Scientist: The target is a universal stress protein from Neisseria: MNEYKNILVGIDGSPQAEAALNKATAIAQRNGARLTIVHIVEEIKSYRAAAFDDGTQIKFQDQAQELVNGCAKRCVESGCTDVICIVEKGNPKALLAVDIPAREKVDLIVTGATGLNAFERLMIGSCASYIIEHAKADVLVVRN

The starting design is a 64-residue minibinder: MSKEAKEIINSFRELLKEYGLESETSSIILRKIYKRFKIYDEDDKKFLSLVYLVVLNEIIKENQ

Structure prediction before any mutation:
Amino acid sequence: MNEYKNILVGIDGSPQAEAALNKATAIAQRNGARLTIVHIVEEIKSYRAAAFDDGTQIKFQDQAQELVNGCAKRCVESGCTDVICIVEKGNPKALLAVDIPAREKVDLIVTGATGLNAFERLMIGSCASYIIEHAKADVLVVRN
Amino acid sequence: MSKEAKEIINSFRELLKEYGLESETSSIILRKIYKRFKIYDEDDKKFLSLVYLVVLNEIIKENQ
């Protein structure tokens, strides 16, 4: 039987990412696999960002850690015994598809089909599309 | 913080109180804000979705 040993799931606080987390948790339990929960803090260049103060940036970092910790806690409560959290700054496409999977020896990447800003339709977001195209690991795209 | 930024934050707070704090309402709230403030740029949308999560977390902490 071919078993996964290290499963990566990308999260961002969206319902789609929560669905992905739930699926990854179930697969990790069934395989006795490590679950590696990743959140990427993207530096966003926005014309409107200047209108908000530096306190907002500090809150983004605190929120990232709280998000990952909450996800990890739920996974452990569900029965996963080997849960790793990564919060990393950078480009989510490259980090989730290539850099982190190579570094952490990930053999399955689980991702939501879309993120917070996506319209509900039969479409795959740009991050999921990039992961499908560039990842060397197996990829599971979770809908709904 | 600018006048528009304050209006956006207040609008997030009002919509969160109206629609609830569940993750299922996030897309609805964000789209309403994008329409109200004429936010068309994708980087601006990404940034404002992060502001939304900050406001959501603040309201959750206020209710504890």

How does it sit?

Colleague: Every structure and outcome here is a model's prediction, unverified by measurement. The binder's third helix lays Phe47, Leu48, Leu50, Val51 and Val54 across a hydrophobic patch formed by target Ile44, Phe52 and Phe60, flanked by salt bridges. Its first helix meets target Arg48, Ala51 and Phe52, while its second reaches target Pro15 and Leu116.

Scientist: In K46R+F47Y, binder Lys46 starts against target Glu42 and Ile44, and binder Phe47 against target Ser46, Ala49, Phe52 and Phe60. Is binding increased, decreased or unchanged?

Colleague: Increased, by prediction, so this becomes the incumbent. The arginine keeps the salt bridge and packing, while the tyrosine trades target Ser46 for Ile44. Better coverage of the patch may help, though neither edit is isolated.

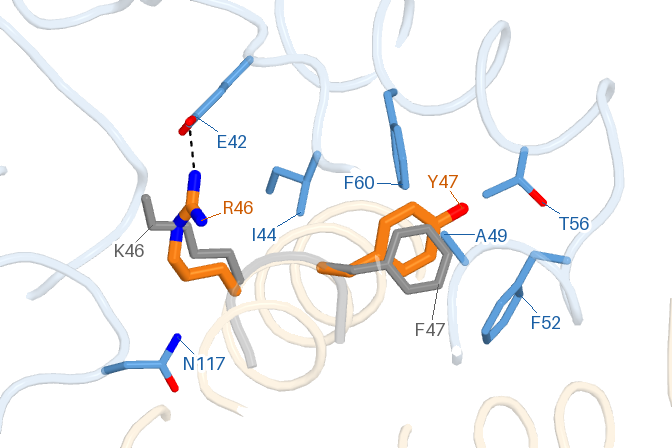
F47Y and K46R near target Glu42, Ile44, Phe52 and Phe60, with old side chains gray, new ones orange and target residues blue. Each close-up shows one of several predicted models, with close polar atoms joined by dashes; the text counts only contacts that most of the models share.

Scientist: Evaluate S26Y+E58Q for affinity. Binder Ser26 grazes target Pro15 and Leu116; binder Glu58 forms a salt bridge with target Lys59.

Colleague: Predicted affinity decreases. The tyrosine rests on target Leu116, but neighbouring contacts disappear and neutral glutamine loses the bridge. Those losses may outweigh the added packing.

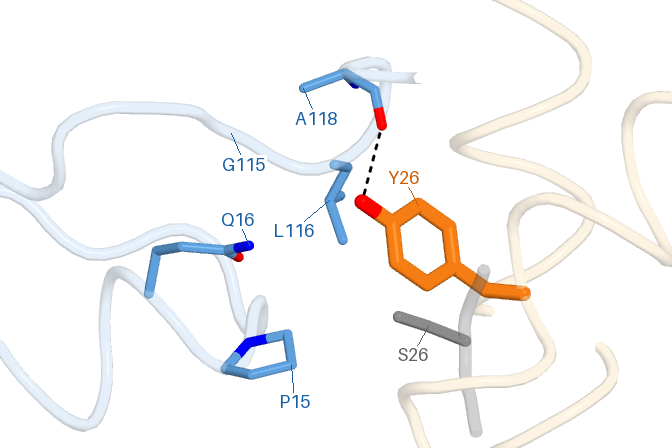
S26Y beside target Pro15 and Leu116.

Scientist: Is E4L+L50G an improvement? Binder Glu4 pairs with target Arg48, and binder Leu50 lies against target Ile44 and Phe60.

Colleague: No, it's modelled as on par, and the incumbent stays. Both replacements only skim the target. Gains elsewhere, including a bridge from binder Lys61 to target Glu66, may compensate.

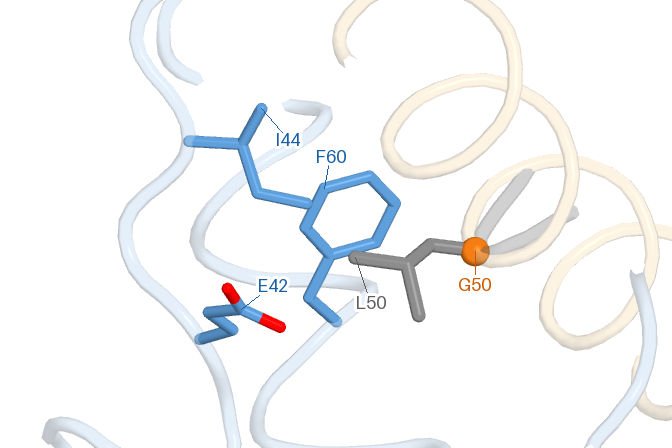
L50G near target Glu42, Ile44 and Phe60.

Scientist: F37L+L50K replaces that same leucine and binder Phe37, whose backbone hydrogen-bonds to target Arg48. Does association become less stable?

Colleague: No, computed stability is about the same, so neither edit is kept. Binder Leu37 loses that bond, while the lysine keeps the packing and bonds to the backbone of target Glu42. Its hydrocarbon stem plausibly stands in for leucine.

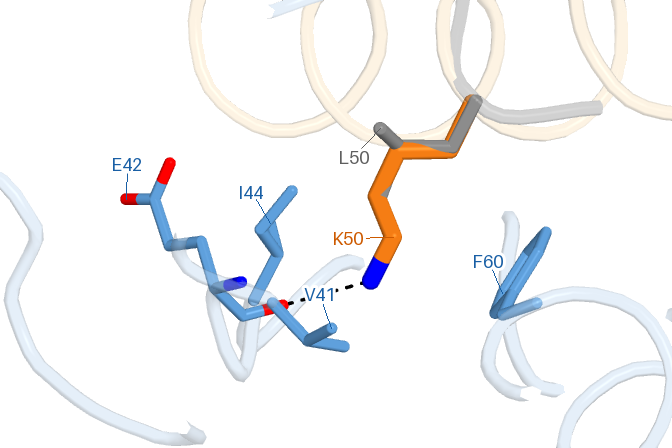
L50K among target Glu42, Ile44 and Phe60.

Scientist: Characterise S49H+E58K. Binder Ser49 touches target Leu116 and hydrogen-bonds to target Asn117; binder Glu58 pairs with target Lys59.

Colleague: Predicted binding is severely impaired, with no reliable placement of the binder. Histidine might crowd the target loop, and lysine might repel target Lys59.

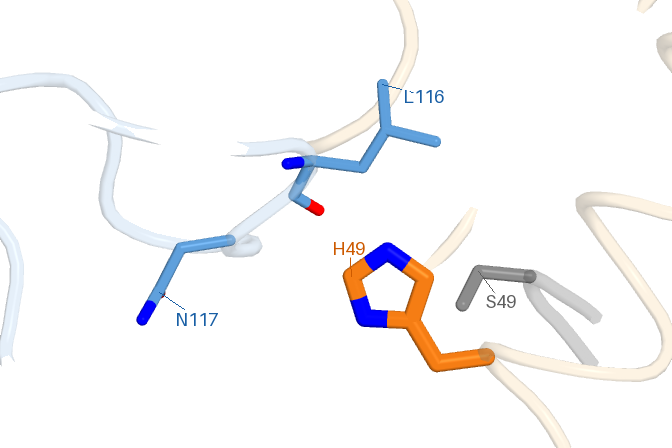
S49H with target Leu116 and Asn117.

Scientist: How does S26K+L53Q change affinity? Binder Ser26 skims target Pro15 and Leu116, and binder Leu53 sits against target Gln63 and Leu116.

Colleague: The model says it probably raises it, and both edits carry forward. Neither new side chain makes much contact, but binder Asn57 gains a hydrogen bond to target Gln63 and the first helix adds contacts. The benefit may be indirect.

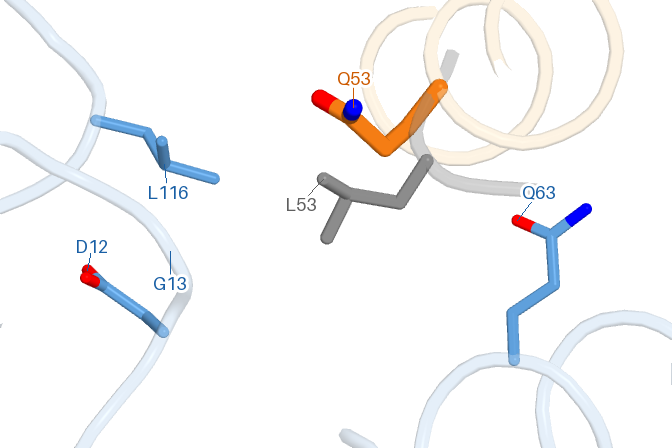
L53Q near target Gln63 and Leu116.

Scientist: Classify the effect of D41S+K61M. Binder Asp41 brushes target Ser46, and in this incumbent binder Lys61 bridges to target Glu66.

Colleague: Predicted binding is greatly decreased. Neither replacement holds a contact, and binder Asp44 also loses its bridge to target Arg48. Losing charge pairs at both ends of the helix may explain it.

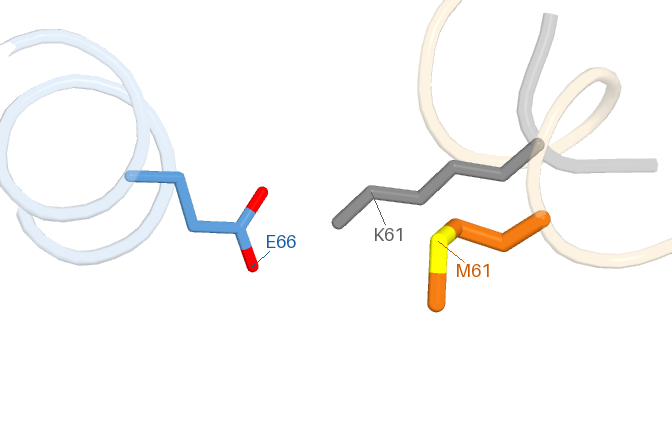
K61M with target Glu66.

Scientist: Evaluate V51A+K61Q. Binder Val51 leans on target Phe52, and binder Lys61 has that same bridge.

Colleague: Expected affinity falls sharply. Both replacements make only glancing contact, and the first helix loses some hold on target Ala51 and Phe52. Alanine may underfill the patch, while glutamine lacks the charge for a bridge.

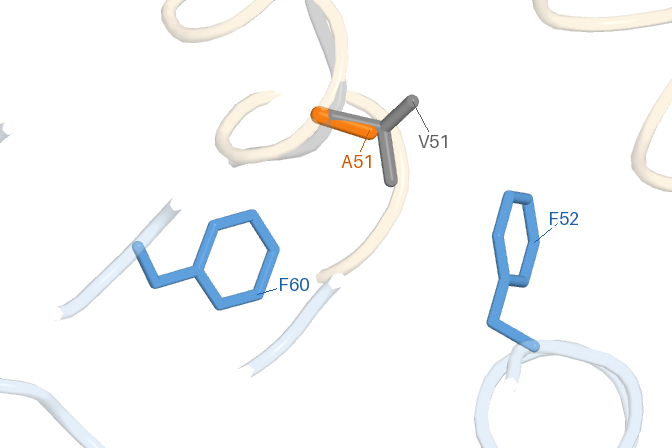
V51A beside target Phe52 and Phe60.

Scientist: Does E4S+D43N improve on the incumbent? Binder Glu4 pairs with target Arg48; binder Asp43 lightly touches target Ile44, Lys45 and Ser46.

Colleague: No, it's a predicted step backward. The asparagine settles against that loop and bonds to the backbone of target Lys45. However, target Arg48 loses its bridges to binder positions 4 and 44, which probably matters more.

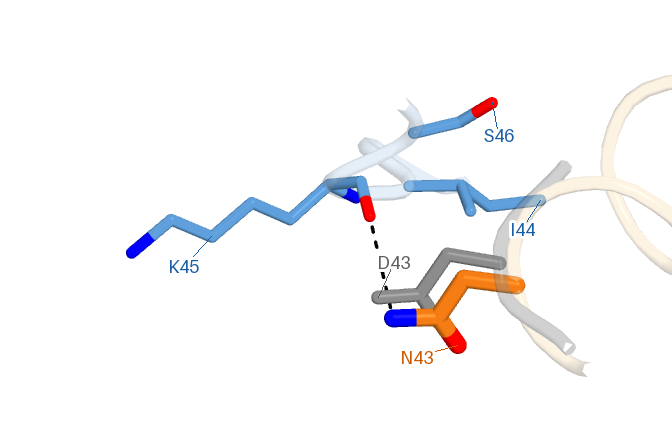
D43N alongside target Ile44, Lys45 and Ser46.

Scientist: Does A5Y+R46Y destabilise association? Binder Ala5 nestles against target Ala51 and Phe52; binder Arg46 pairs with target Glu42 and touches target Ile44.

Colleague: Yes, it's modelled as far less stable, without a dependable bound arrangement. Tyrosine may be too bulky at position 5, and it removes the positive charge at 46.

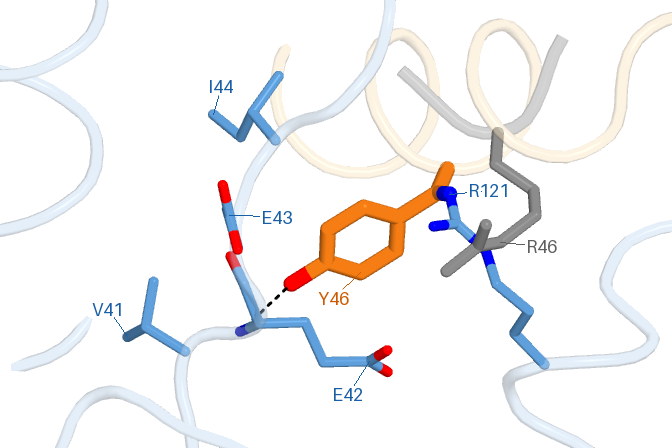
R46Y with target Glu42 and Ile44.

Scientist: Characterise D41L+V54Y. Binder Asp41 grazes target Ser46, while binder Val54 contacts target Lys59, Phe60 and Gln63.

Colleague: Computed binding is strongly impaired. The tyrosine retains valine's partners and the leucine reaches target Tyr47. Some packing near the binder's N-terminus disappears, but the contacts don't explain so large a drop.

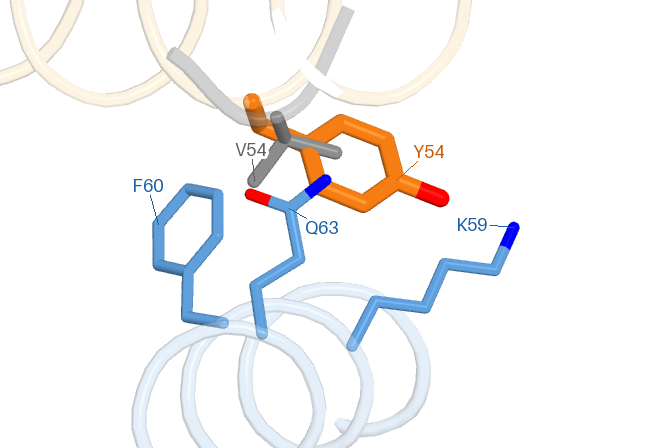
V54Y among target Lys59, Phe60 and Gln63.

Scientist: How does K38F+D43K change affinity? Binder Lys38 just reaches target Arg48, and binder Asp43 skims target Ile44, Lys45 and Ser46.

Colleague: It probably lowers it greatly; the prediction finds no convincing docking. A lysine near target Lys45 and Arg48 could be repelled, though the phenylalanine may contribute.

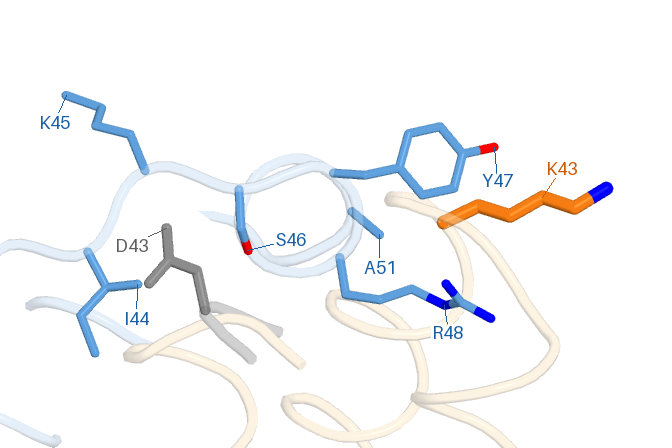
D43K laid onto the earlier design's pose, near target Lys45, Ser46 and Arg48.

Scientist: Classify Y47F+N57G. Binder Tyr47 covers target Ile44, Ala49, Phe52 and Phe60; binder Asn57 hydrogen-bonds to target Gln63.

Colleague: Modelled binding is decreased. Phenylalanine keeps those partners and adds target Arg48, whereas glycine loses the bond and may loosen the helix. That makes glycine the likelier cause, though this candidate cannot separate them.

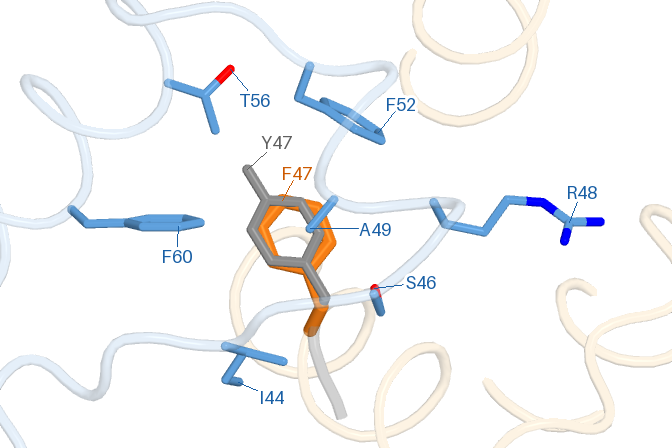
Y47F amid target Ile44, Ala49, Phe52 and Phe60.

Scientist: Evaluate R46H+E58D. Binder Arg46 and Glu58 bridge to target Glu42 and Lys59, respectively.

Colleague: Predicted affinity decreases steeply. Aspartate keeps its bridge, but histidine offers target Glu42 a hydrogen bond instead. Histidine's mostly neutral state may cost attraction, and the shorter side chains may shift the fit.

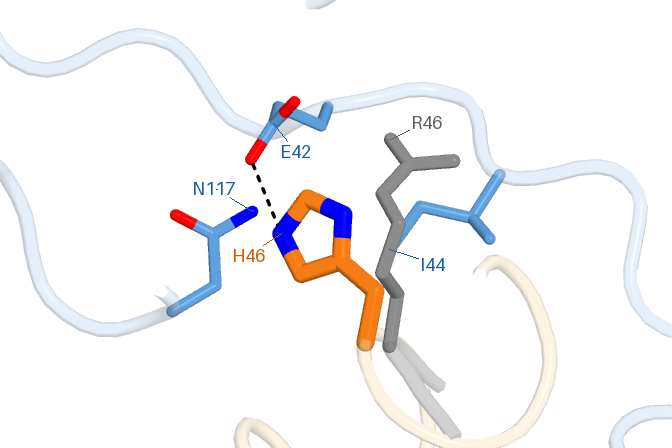
R46H near target Glu42, Ile44 and Asn117.

Scientist: Is R46H+K61M an improvement? The binder's arginine and lysine currently pair with target Glu42 and Glu66.

Colleague: No, this candidate is computed to be worse. Histidine again hydrogen-bonds to target Glu42, and methionine finds no lasting partner. Both glutamates seem to prefer a positive neighbour.

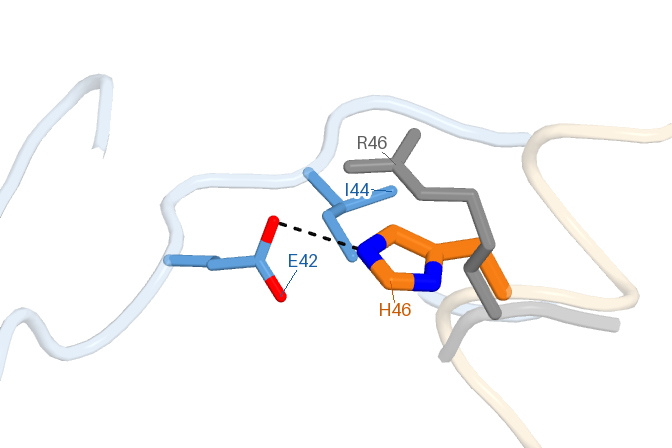
R46H beside target Glu42 and Ile44.

Scientist: Does A5S+D41T make association less stable? Binder Ala5 rests on target Ala51 and Phe52, and binder Asp41 brushes target Ser46.

Colleague: Yes, much less stable in the model. The serine still meets target Phe52 and bonds to the backbone of target Ala51, but binder Ser2 loses its own bond there. The threonine holds no contact; replacing aspartate might disturb the loop leading into the third helix.

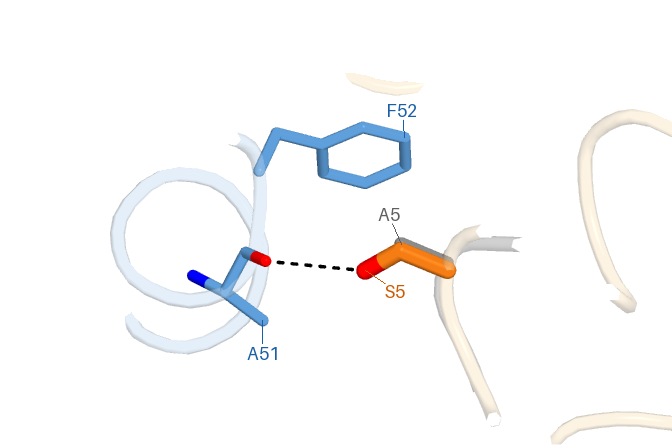
A5S next to target Ala51 and Phe52.

Scientist: Characterise S23Y+L50M. Binder Ser23 now has no consistent contact, and binder Leu50 lies on target Ile44 and Phe60.

Colleague: Predicted binding is improved, making this the incumbent. The tyrosine spans target Ser14, Pro15 and Leu116, while methionine keeps leucine's partners and adds target Glu42. Either or both may help by burying more surface.

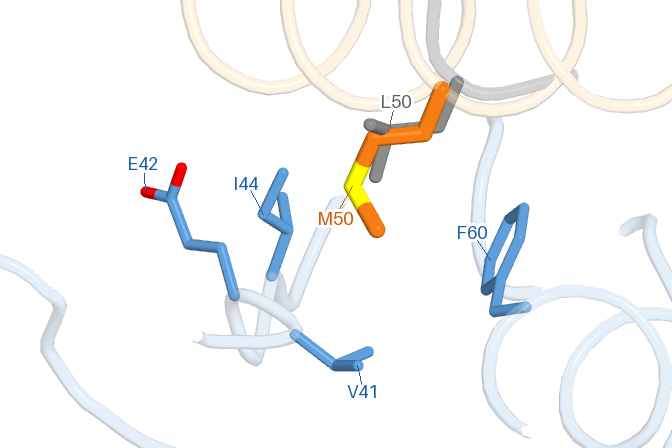
L50M with target Glu42, Ile44 and Phe60.

Scientist: Which design is best overall?

Colleague: The one carrying S23Y+S26K+K46R+F47Y+L50M+L53Q, predicted to bind far better than the start: MSKEAKEIINSFRELLKEYGLEYETKSIILRKIYKRFKIYDEDDKRYLSMVYQVVLNEIIKENQ

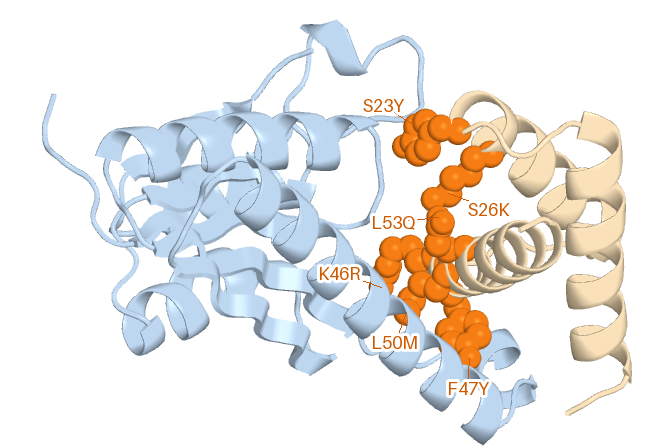
The final complex, with the target pale blue, the binder pale orange and side chains that differ from the start as orange spheres.

Scientist: What does this target want from a binder?

Colleague: The predictions favor a hydrophobic face over target Ile44, Phe52 and Phe60: an aromatic at binder position 47, leucine at 48 and valines at 51 and 54, with a small alanine at 5. Binder position 50 is more tolerant, and methionine there does well alongside a tyrosine at 23 reaching target Pro15 and Leu116.

Around that face, they favor complementary charges: binder Glu4 and Asp44 for target Arg48, binder Arg46 for target Glu42, binder Glu58 for target Lys59, and binder Lys61 for target Glu66. They also favor keeping binder Asn57 for target Gln63, and binder Asp41 despite its scant contact.

They argue against neutralising or reversing those charges, adding bulk at binder positions 5, 49 or 54, shrinking 51, or putting a positive charge at 43. Because the edits come in pairs, each single-position preference remains an inference.